User: The target is a putative phage associated protein from Pseudomonadota.

Target sequence: MKVEIGKLFGRELLNFPPSDQLKIKNFIKHVQAHGLNNLEGRNKNSDNVPTDDKDFVKKVKLAQAHRLWHYHIGIVDYDMTKSFGDRTSEYVLHYKNELSPGELRIIDFSTHPPFRPPTPPYLEE

Starting antibody Fv, with heavy (HC) and light (LC) chains each numbered sequentially: VH: QVQLKQSDAELVKPGASVKISCKASGYTFTKFEMHWVKQKPEQGLDWIGYIYPGDGETKYNEKFKDKVTLTADKSSSTASMHLNSLTSEDSAVYFCKRKYFRIGYWGQGTTLTVSS VL: DILMTQSHKFMSTSVGDRVSITCKASQDIYDSVAWYQQKPGRSPKVLIYSGSIRFTGVPDRFTGSGSGTDFTLTISNVQSEDLTDYFCQQYYELLLTFGVGTKLELK

The predicted pose of the binder on its target:
């Protein structure tokens, strides 16, 4: 798959700790070679919001409007009590999944939990 | 280690122009947005805009678009804010702020006084 | 524009007390809020970001809470150096906006 980096996220990425930059670069290389197959971390469509979330409607609408997904990138570390492909981490990458024409754009980075979707400046570049 | 040193206080007459500077050290100047904020004691804080020194991209609050021009000099690691056509409403403390994720490091502030 | 409203411009307290400063956003901003302390003649100092995360070096008597539109900065065991100005800032959208501030004064 083709992988792009959002402008604002790209500026921030340069200032991540080197070990975190490497984890993100390894995710990019993996997606370029294998797409979204065989990812170590949990990878979810961001419209898959728990129905008891107080912001359910807003989160679902935002995720659907922007084709948002989030990937547990292993920052700070993976929860190794979970199996490969379902490992969670404290932080997630947010990306737009442009399946046609088979590309994605990494746009934001936040905690989960609590889940914070990408904010408008990061969505609108 | 990150330091933002702003230029000294300015006393200027109405109608003049002024340049307020912000010299950065302790980080790679071209890789971070430099934001500017206006503070009046009884009116709070206003975001003016930012410059990205790496490519010169600017974004302005519409409120300041015709008042302010932001520039950056890579060779001196200095961001500058130019204010034109000064009035008493421009009297304030002006801060530069380096964005770091969603927060920032602030300069010490520059007091601008516009007085006849 | 996202309006950030601090309903109390002044609040009186005593050393050792607990005080809560409120901030209301004009729309849902999730947790995209920061709290600042500012002493007279000084630049603002970040205390809390992402609604509840203390910045490095900030004493644990400062606690941020809330999400969506209603946010609170709580100061437990108020110290004499805490008697200064506090304001919120949203960073949900590009156009950053700030509360006008709350001055914490000795009762």
């Amino acid at each position: 798959m083709k992988v792009e980096i959002g402008k604002l996220f790209g500026r921030e990425l340069l200032n991540f700790p080197p070990s975190d930059q490497l984890k993100i670069k390894n995710f990019i290389k993996h997606v370029q070679a294998h797409g979204l197959n065989n990812l170590e971390g949990r990878n979810k469509n961001s419209d898959n919001v728990p129905t008891d979330d107080k912001d359910f409607v807003k989160k679902v609408k935002l995720a659907q409007a922007h084709r948002l997904w989030h990937y547990h990138i292993g920052i700070v570390d993976y929860d190794m009590t979970k199996s490969f492909g379902d490992r969670t981490s404290e932080y997630v990458l947010h990306y737009k999944n442009e399946l046609s024409p088979g590309e994605l754009r990494i746009i934001d980075f936040s905690t989960h939990p609590p889940f914070r979707p990408p904010t408008p400046p990061y969505l609108e570049e | 280690q990150v330091q933002l040193k702003q230029s000294d206080a300015e006393l200027v007459k109405p109608g003049a122009s002024v340049k307020i500077s912000c010299k950065a050290s302790g980080y790679t100047f071209t890789k971070f947005e430099m934001h500017w904020v206006k503070q009046k004691p009884e009116q709070g804080l206003d975001w003016i805009g930012y410059i990205y020194p790496g490519d010169g991209e600017t974004k302005y609050n519409e409120k300041f678009k015709d008042k302010v021009t932001l520039t950056a000099d890579k060779s001196s690691s200095t961001a500058s804010m130019h204010l034109n056509s000064l009035t008493s409403e421009d009297s304030a403390v002006y801060f530069c702020k380096r964005k770091y994720f969603r927060i920032g490091y602030w300069g010490q502030g520059t007091t601008l006084t516009v007085s006849s | 524009d996202i309006l950030m409203t601090q309903s109390h411009k002044f609040m009186s307290t005593s050393v050792g007390d607990r005080v809560s400063i409120t901030c209301k956003a004009s729309q849902d901003i999730y947790d995209s809020v920061a709290w600042y302390q500012q002493k007279p003649g000084r630049s603002p100092k970040v205390l809390i970001y992402s609604g509840s995360i203390r910045f490095t070096g900030v004493p644990d008597r400062f606690t941020g809470s809330g999400s969506g539109t209603d946010f609170t900065l709580t100061i437990s065991n108020v110290q004499s150096e805490d008697l200064t100005d506090y304001f919120c800032q949203q960073y949900y959208e590009l156009l950053l906006t700030f509360g006008v501030g709350t001055k914490l004064e000795l009762k």

Expert: All structures and binding outcomes here are computed predictions, not experimental measurements.

User: The first mutant is HC Phe101→Met/LC Asp28→Tyr. HC Phe101 rests on target Phe16, while LC Asp28 pairs with target Lys58 near target Asp55. True or false: it binds about as well as the starting sequence?

Expert: False; it is predicted to bind better and becomes the parent sequence. HC Met101 touches target Glu12 and Phe16. LC Tyr28 lies against target Lys58 and hydrogen-bonds to target Asp55, possibly relieving repulsion between the two aspartates. Neither mutation can take sole credit.

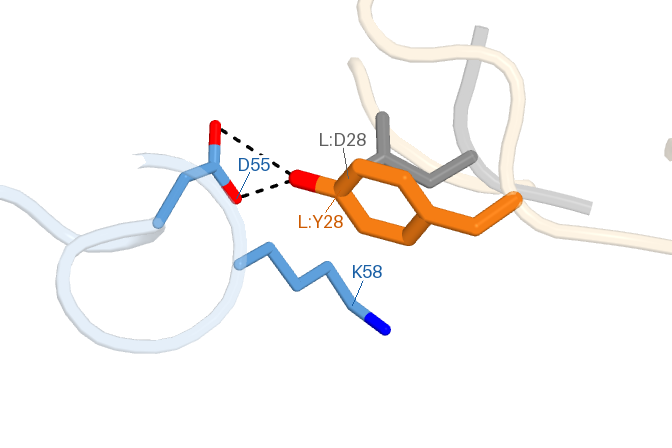
LC Asp28→Tyr beside target Asp55 and Lys58, with the old side chain gray, the new one orange and target residues blue. Each close-up shows one of several predicted models, with close polar atoms joined by dashes; the text goes by what most predictions agree on, which may be fewer bonds.

User: In CDR-L1, LC Tyr30 sits against target Pro117. Does LC Tyr30→Trp make binding stronger or weaker?

Expert: Stronger, by prediction, and it is carried forward. Tryptophan keeps target Pro117 and also reaches Asp55, Lys58 and Lys59. Its larger ring probably bridges the target's loop and helix, covering the lysines' hydrocarbon stems.

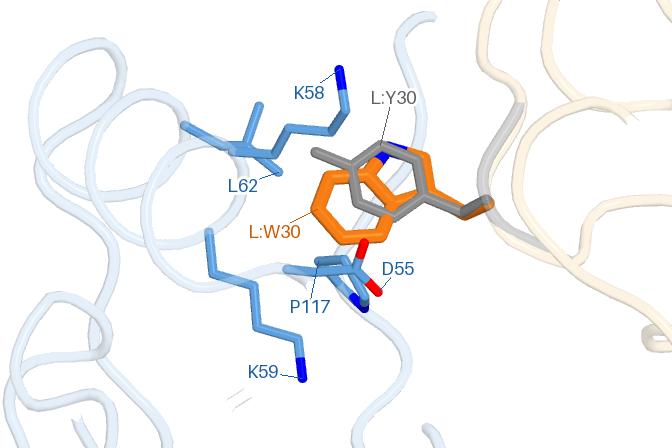
LC Tyr30→Trp among target Asp55, Lys58, Lys59, Leu62 and Pro117.

User: HC Met101, in CDR-H3, contacts target Phe16. Is the reversal HC Met101→Phe better, worse or equivalent?

Expert: Equivalent in the predictions, so methionine stays. Phenylalanine touches target Glu12 and Phe16, suggesting that either hydrophobic side chain suits this spot.

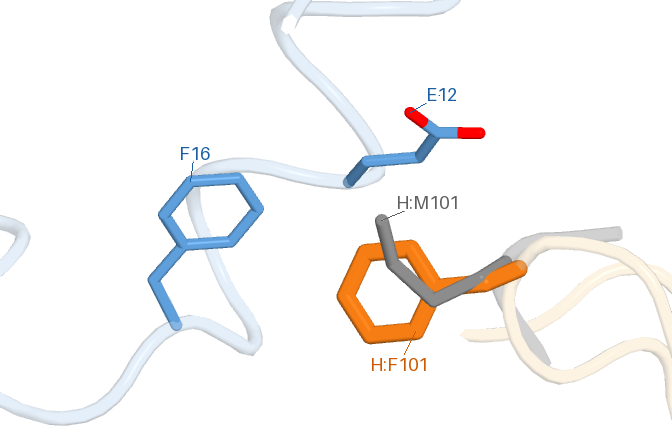
HC Met101→Phe with target Glu12 and Phe16.

User: HC Lys31, in CDR-H1, leans on target Asn15 and hydrogen-bonds to it through the backbone. Would HC Lys31→Pro bind better or worse than the parent sequence?

Expert: It is predicted to bind worse and is dropped. Proline touches target Leu14 but loses both Asn15 interactions. Its rigid ring may hold the backbone in a less suitable position.

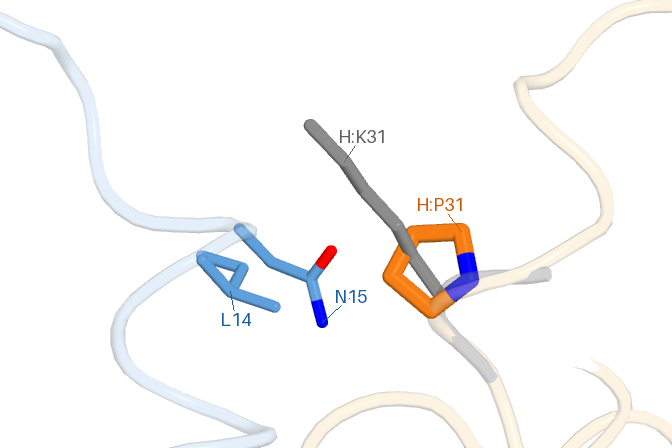
HC Lys31→Pro with target Leu14 and Asn15.

User: LC Asp31 forms a salt bridge with target Arg116. Is LC Asp31→Tyr likely to make the antibody stickier?

Expert: Yes, it is predicted to be stickier and joins the parent sequence. Tyrosine lies against target Pro114 and Arg116. Meanwhile LC Ser52 gains a hydrogen bond to target Arg116, LC Trp30 reaches target Leu62, and HC Lys99 bonds to target Tyr122. Covering proline and arginine with a ring apparently outweighs the lost charge pair.

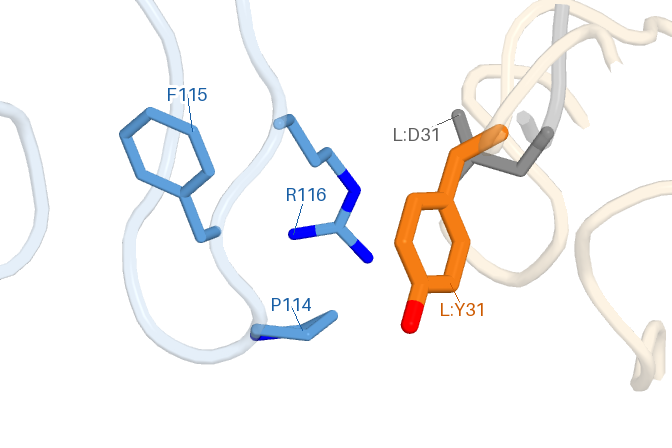
LC Asp31→Tyr with target Pro114, Phe115 and Arg116.

User: Consider HC Tyr100→Val/LC Tyr92→Ile. HC Tyr100 grazes target Asn15. LC Tyr92 covers target Thr119 and Pro120, with a backbone hydrogen bond to Thr119. True or false: binding stays about the same?

Expert: False; predicted binding is far worse, so both are discarded. HC Val100 has no stable target contact. LC Ile92 still touches both target residues but loses the hydrogen bond, and HC Lys99 loses its bond to target Tyr122. Either missing ring could be responsible.

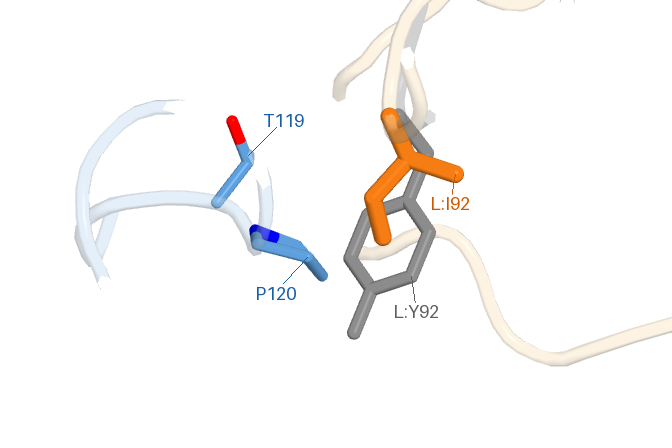
LC Tyr92→Ile with target Thr119 and Pro120.

User: HC Tyr52, in CDR-H2, rests against target Arg11, and LC Tyr92 against target Thr119 and Pro120. Is HC Tyr52→Lys/LC Tyr92→Phe stronger or weaker?

Expert: Much weaker in the predictions, and it is not kept. No reliable bound arrangement emerges, so new contacts are unknown. Replacing a ring with a positive charge beside target Arg11 is a plausible cause, but the LC mutation may contribute.

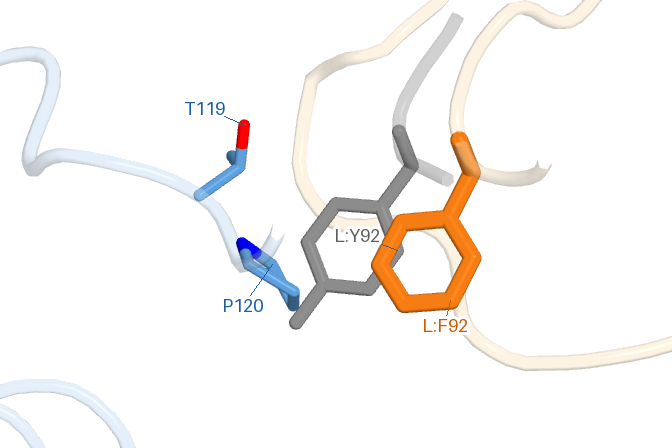
LC Tyr92→Phe with target Thr119 and Pro120.

User: LC Ser32 only brushes target Thr119, which LC Tyr92 contacts along with Pro120. How does LC Ser32→Thr/LC Tyr92→Thr rate: better, worse or equivalent?

Expert: Far worse, as modelled, so the parent sequence stands. Both threonines touch target Thr119, and LC Thr92 reaches Pro120, but its backbone hydrogen bond is gone. LC Tyr31 shifts from target Pro114 toward Pro117. LC Tyr92 looks valuable, although each replacement has come with another mutation.

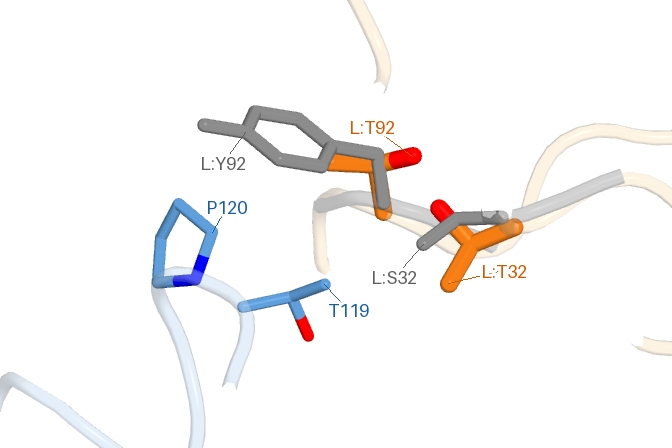
LC Ser32→Thr/LC Tyr92→Thr with target Thr119 and Pro120.

User: LC Tyr28 hydrogen-bonds to target Asp55 and lies along Lys58. Would going back with LC Tyr28→Asp bind better or worse?

Expert: Neither; predicted binding is about the same, and tyrosine stays. Aspartate restores the salt bridge with target Lys58, which may offset the lost contacts. Since neither initial mutation matters much when reversed alone in these later sequences, the source of that first gain remains unclear.

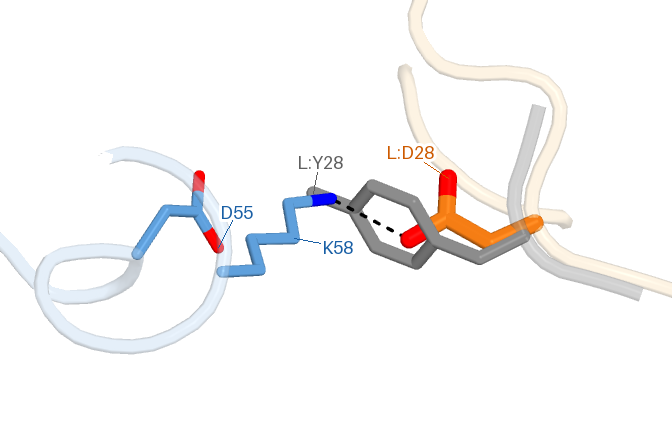
LC Tyr28→Asp with target Asp55 and Lys58.

User: Is HC Tyr52→Asp, replacing the ring against target Arg11, likely to be stickier?

Expert: No, it is predicted to be far less sticky and is rejected. There is no dependable model of the complex. Even a charge complementary to arginine fails here, suggesting that the ring's packing matters.

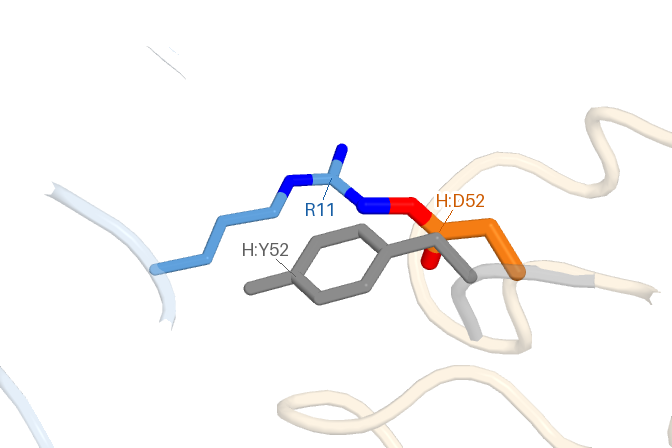
HC Tyr52→Asp with target Arg11.

User: HC Glu57 makes salt bridges with target Lys7 and Arg11. True or false: HC Glu57→Tyr binds about as well as the parent sequence?

Expert: False; computed binding is worse, so glutamate remains. Tyrosine only skims target Arg11. Both salt bridges vanish, as does the one from HC Glu33 to target Arg11. This positive face of the helix seems to need an acidic partner here.

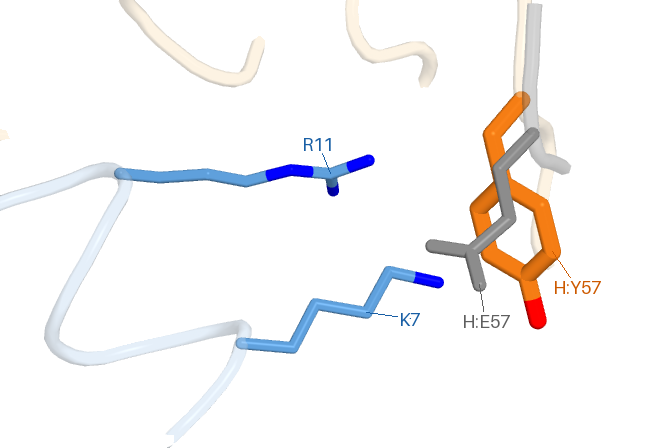
HC Glu57→Tyr with target Lys7 and Arg11.

User: In CDR-L3, LC Tyr91 hardly touches target Thr119, and LC Leu96 has no lasting target contact. Is LC Tyr91→Asp/LC Leu96→Glu stronger or weaker?

Expert: Stronger, according to the prediction, and both enter the parent sequence. Neither acid gains a target contact. Instead, HC Tyr100 settles against target Glu12 and hydrogen-bonds to its backbone, while the HC Met101 backbone also bonds to that residue. Some contacts disappear, including the LC Tyr92 bond to target Thr119. The acids may reposition CDR-H3, but their own contacts don't explain the gain.

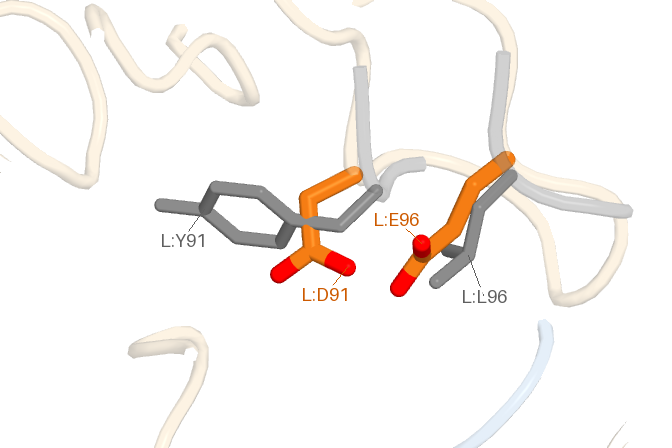
LC Tyr91→Asp/LC Leu96→Glu, with no target residue near enough to show.

User: LC Tyr31 covers target Pro114 and Arg116, and LC Ser52 hydrogen-bonds to that arginine. Is LC Tyr31→Lys/LC Ser52→Trp better, worse or equivalent?

Expert: Worse, by prediction, and it is set aside. Both new residues touch target Pro114, but neither holds Arg116, which also loses LC Ser50 and LC Ile53. Dismantling the cluster around that arginine probably explains the decline, though the mutations' shares are unknown.

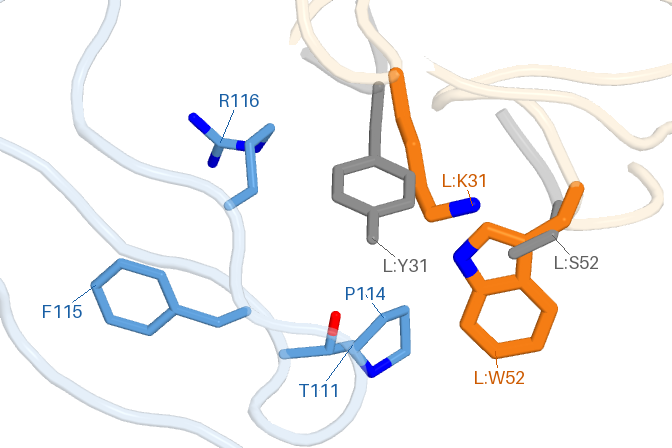
LC Tyr31→Lys/LC Ser52→Trp with target Thr111, Pro114, Phe115 and Arg116.

User: HC Tyr52 still rests on target Arg11. Would HC Tyr52→Glu bind better or worse than the parent sequence?

Expert: It is expected to bind worse, so tyrosine stays. Glutamate touches target Arg11 and forms a salt bridge, but HC Asp55 and HC Glu57 lose theirs to it, and HC Lys31 loses its bond to target Asn15. Another acid seems to compete with its neighbors, whereas the neutral ring complements them.

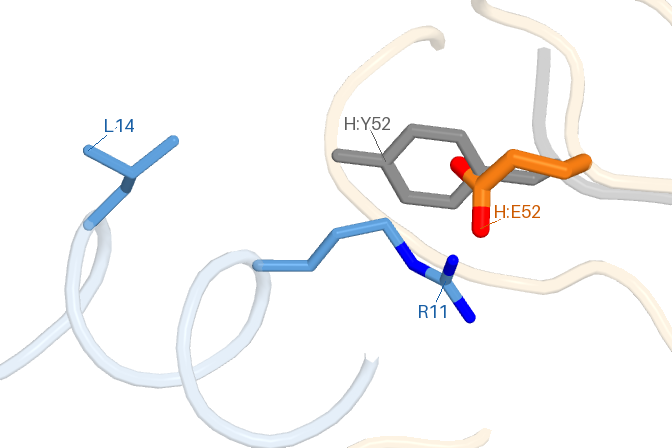
HC Tyr52→Glu with target Arg11 and Leu14.

User: HC Tyr100 contacts target Glu12 and Asn15, bonding to the Glu12 backbone, while LC Ile53 touches target Thr111 and Arg116. Is HC Tyr100→Arg/LC Ile53→Tyr likely to be stickier?

Expert: No, it is predicted to be less sticky and is not adopted. LC Tyr53 keeps both target contacts and adds hydrogen bonds to them, but HC Arg100 loses target Glu12 and only grazes Asn15. That loss is the likelier cause, though neither mutation is tested alone.

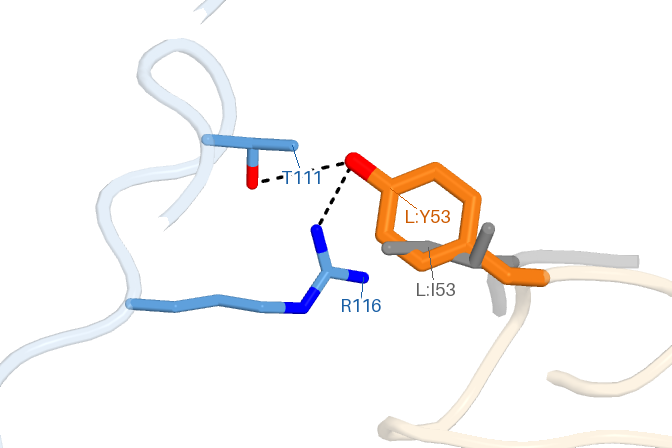
LC Ile53→Tyr with target Thr111 and Arg116.

User: Which design is best overall, and what does this target want?

Expert: The best carries HC Phe101→Met/LC Asp28→Tyr/LC Tyr30→Trp/LC Asp31→Tyr/LC Tyr91→Asp/LC Leu96→Glu. It is predicted to bind far better than the start, with a confidently modelled interface.

Final sequence: VH: QVQLKQSDAELVKPGASVKISCKASGYTFTKFEMHWVKQKPEQGLDWIGYIYPGDGETKYNEKFKDKVTLTADKSSSTASMHLNSLTSEDSAVYFCKRKYMRIGYWGQGTTLTVSS VL: DILMTQSHKFMSTSVGDRVSITCKASQYIWYSVAWYQQKPGRSPKVLIYSGSIRFTGVPDRFTGSGSGTDFTLTISNVQSEDLTDYFCQQDYELLETFGVGTKLELK

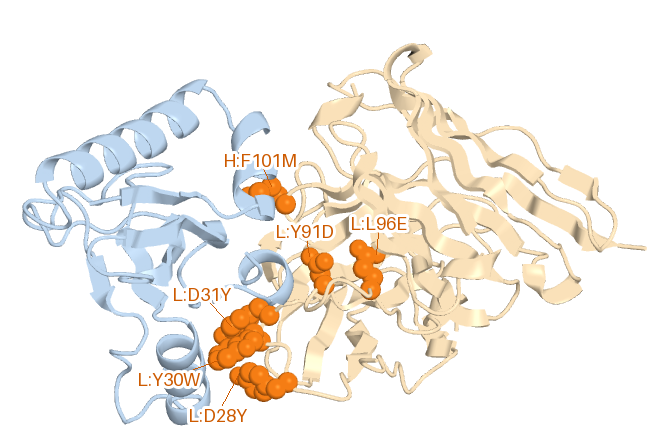
The whole final complex, with the target pale blue, the antibody pale orange and side chains that differ from the start as orange spheres.

Around target Lys7 and Arg11, the predictions favor a ring at HC Tyr52 flanked by the acids HC Glu33, Asp55 and Glu57. In CDR-H3, they favor HC Tyr100 against target Glu12 and methionine or phenylalanine at HC 101 against target Phe16. HC Arg102, never varied, pairs with target Asp108.

On the light chain, they favor aromatics: LC Trp30 across target Lys58, Lys59, Leu62 and Pro117, LC Tyr31 on target Pro114 and Arg116, and probably LC Tyr92 on target Thr119 and Pro120. LC 28 accepts tyrosine or aspartate, and the acids at LC 91 and 96 help as a pair, apparently indirectly.

The predictions argue against a charge at HC 52, proline at HC 31 and losing the acid at HC 57. More tentatively, they disfavor replacing HC Tyr100 or LC Tyr92, or disturbing the contacts around target Arg116.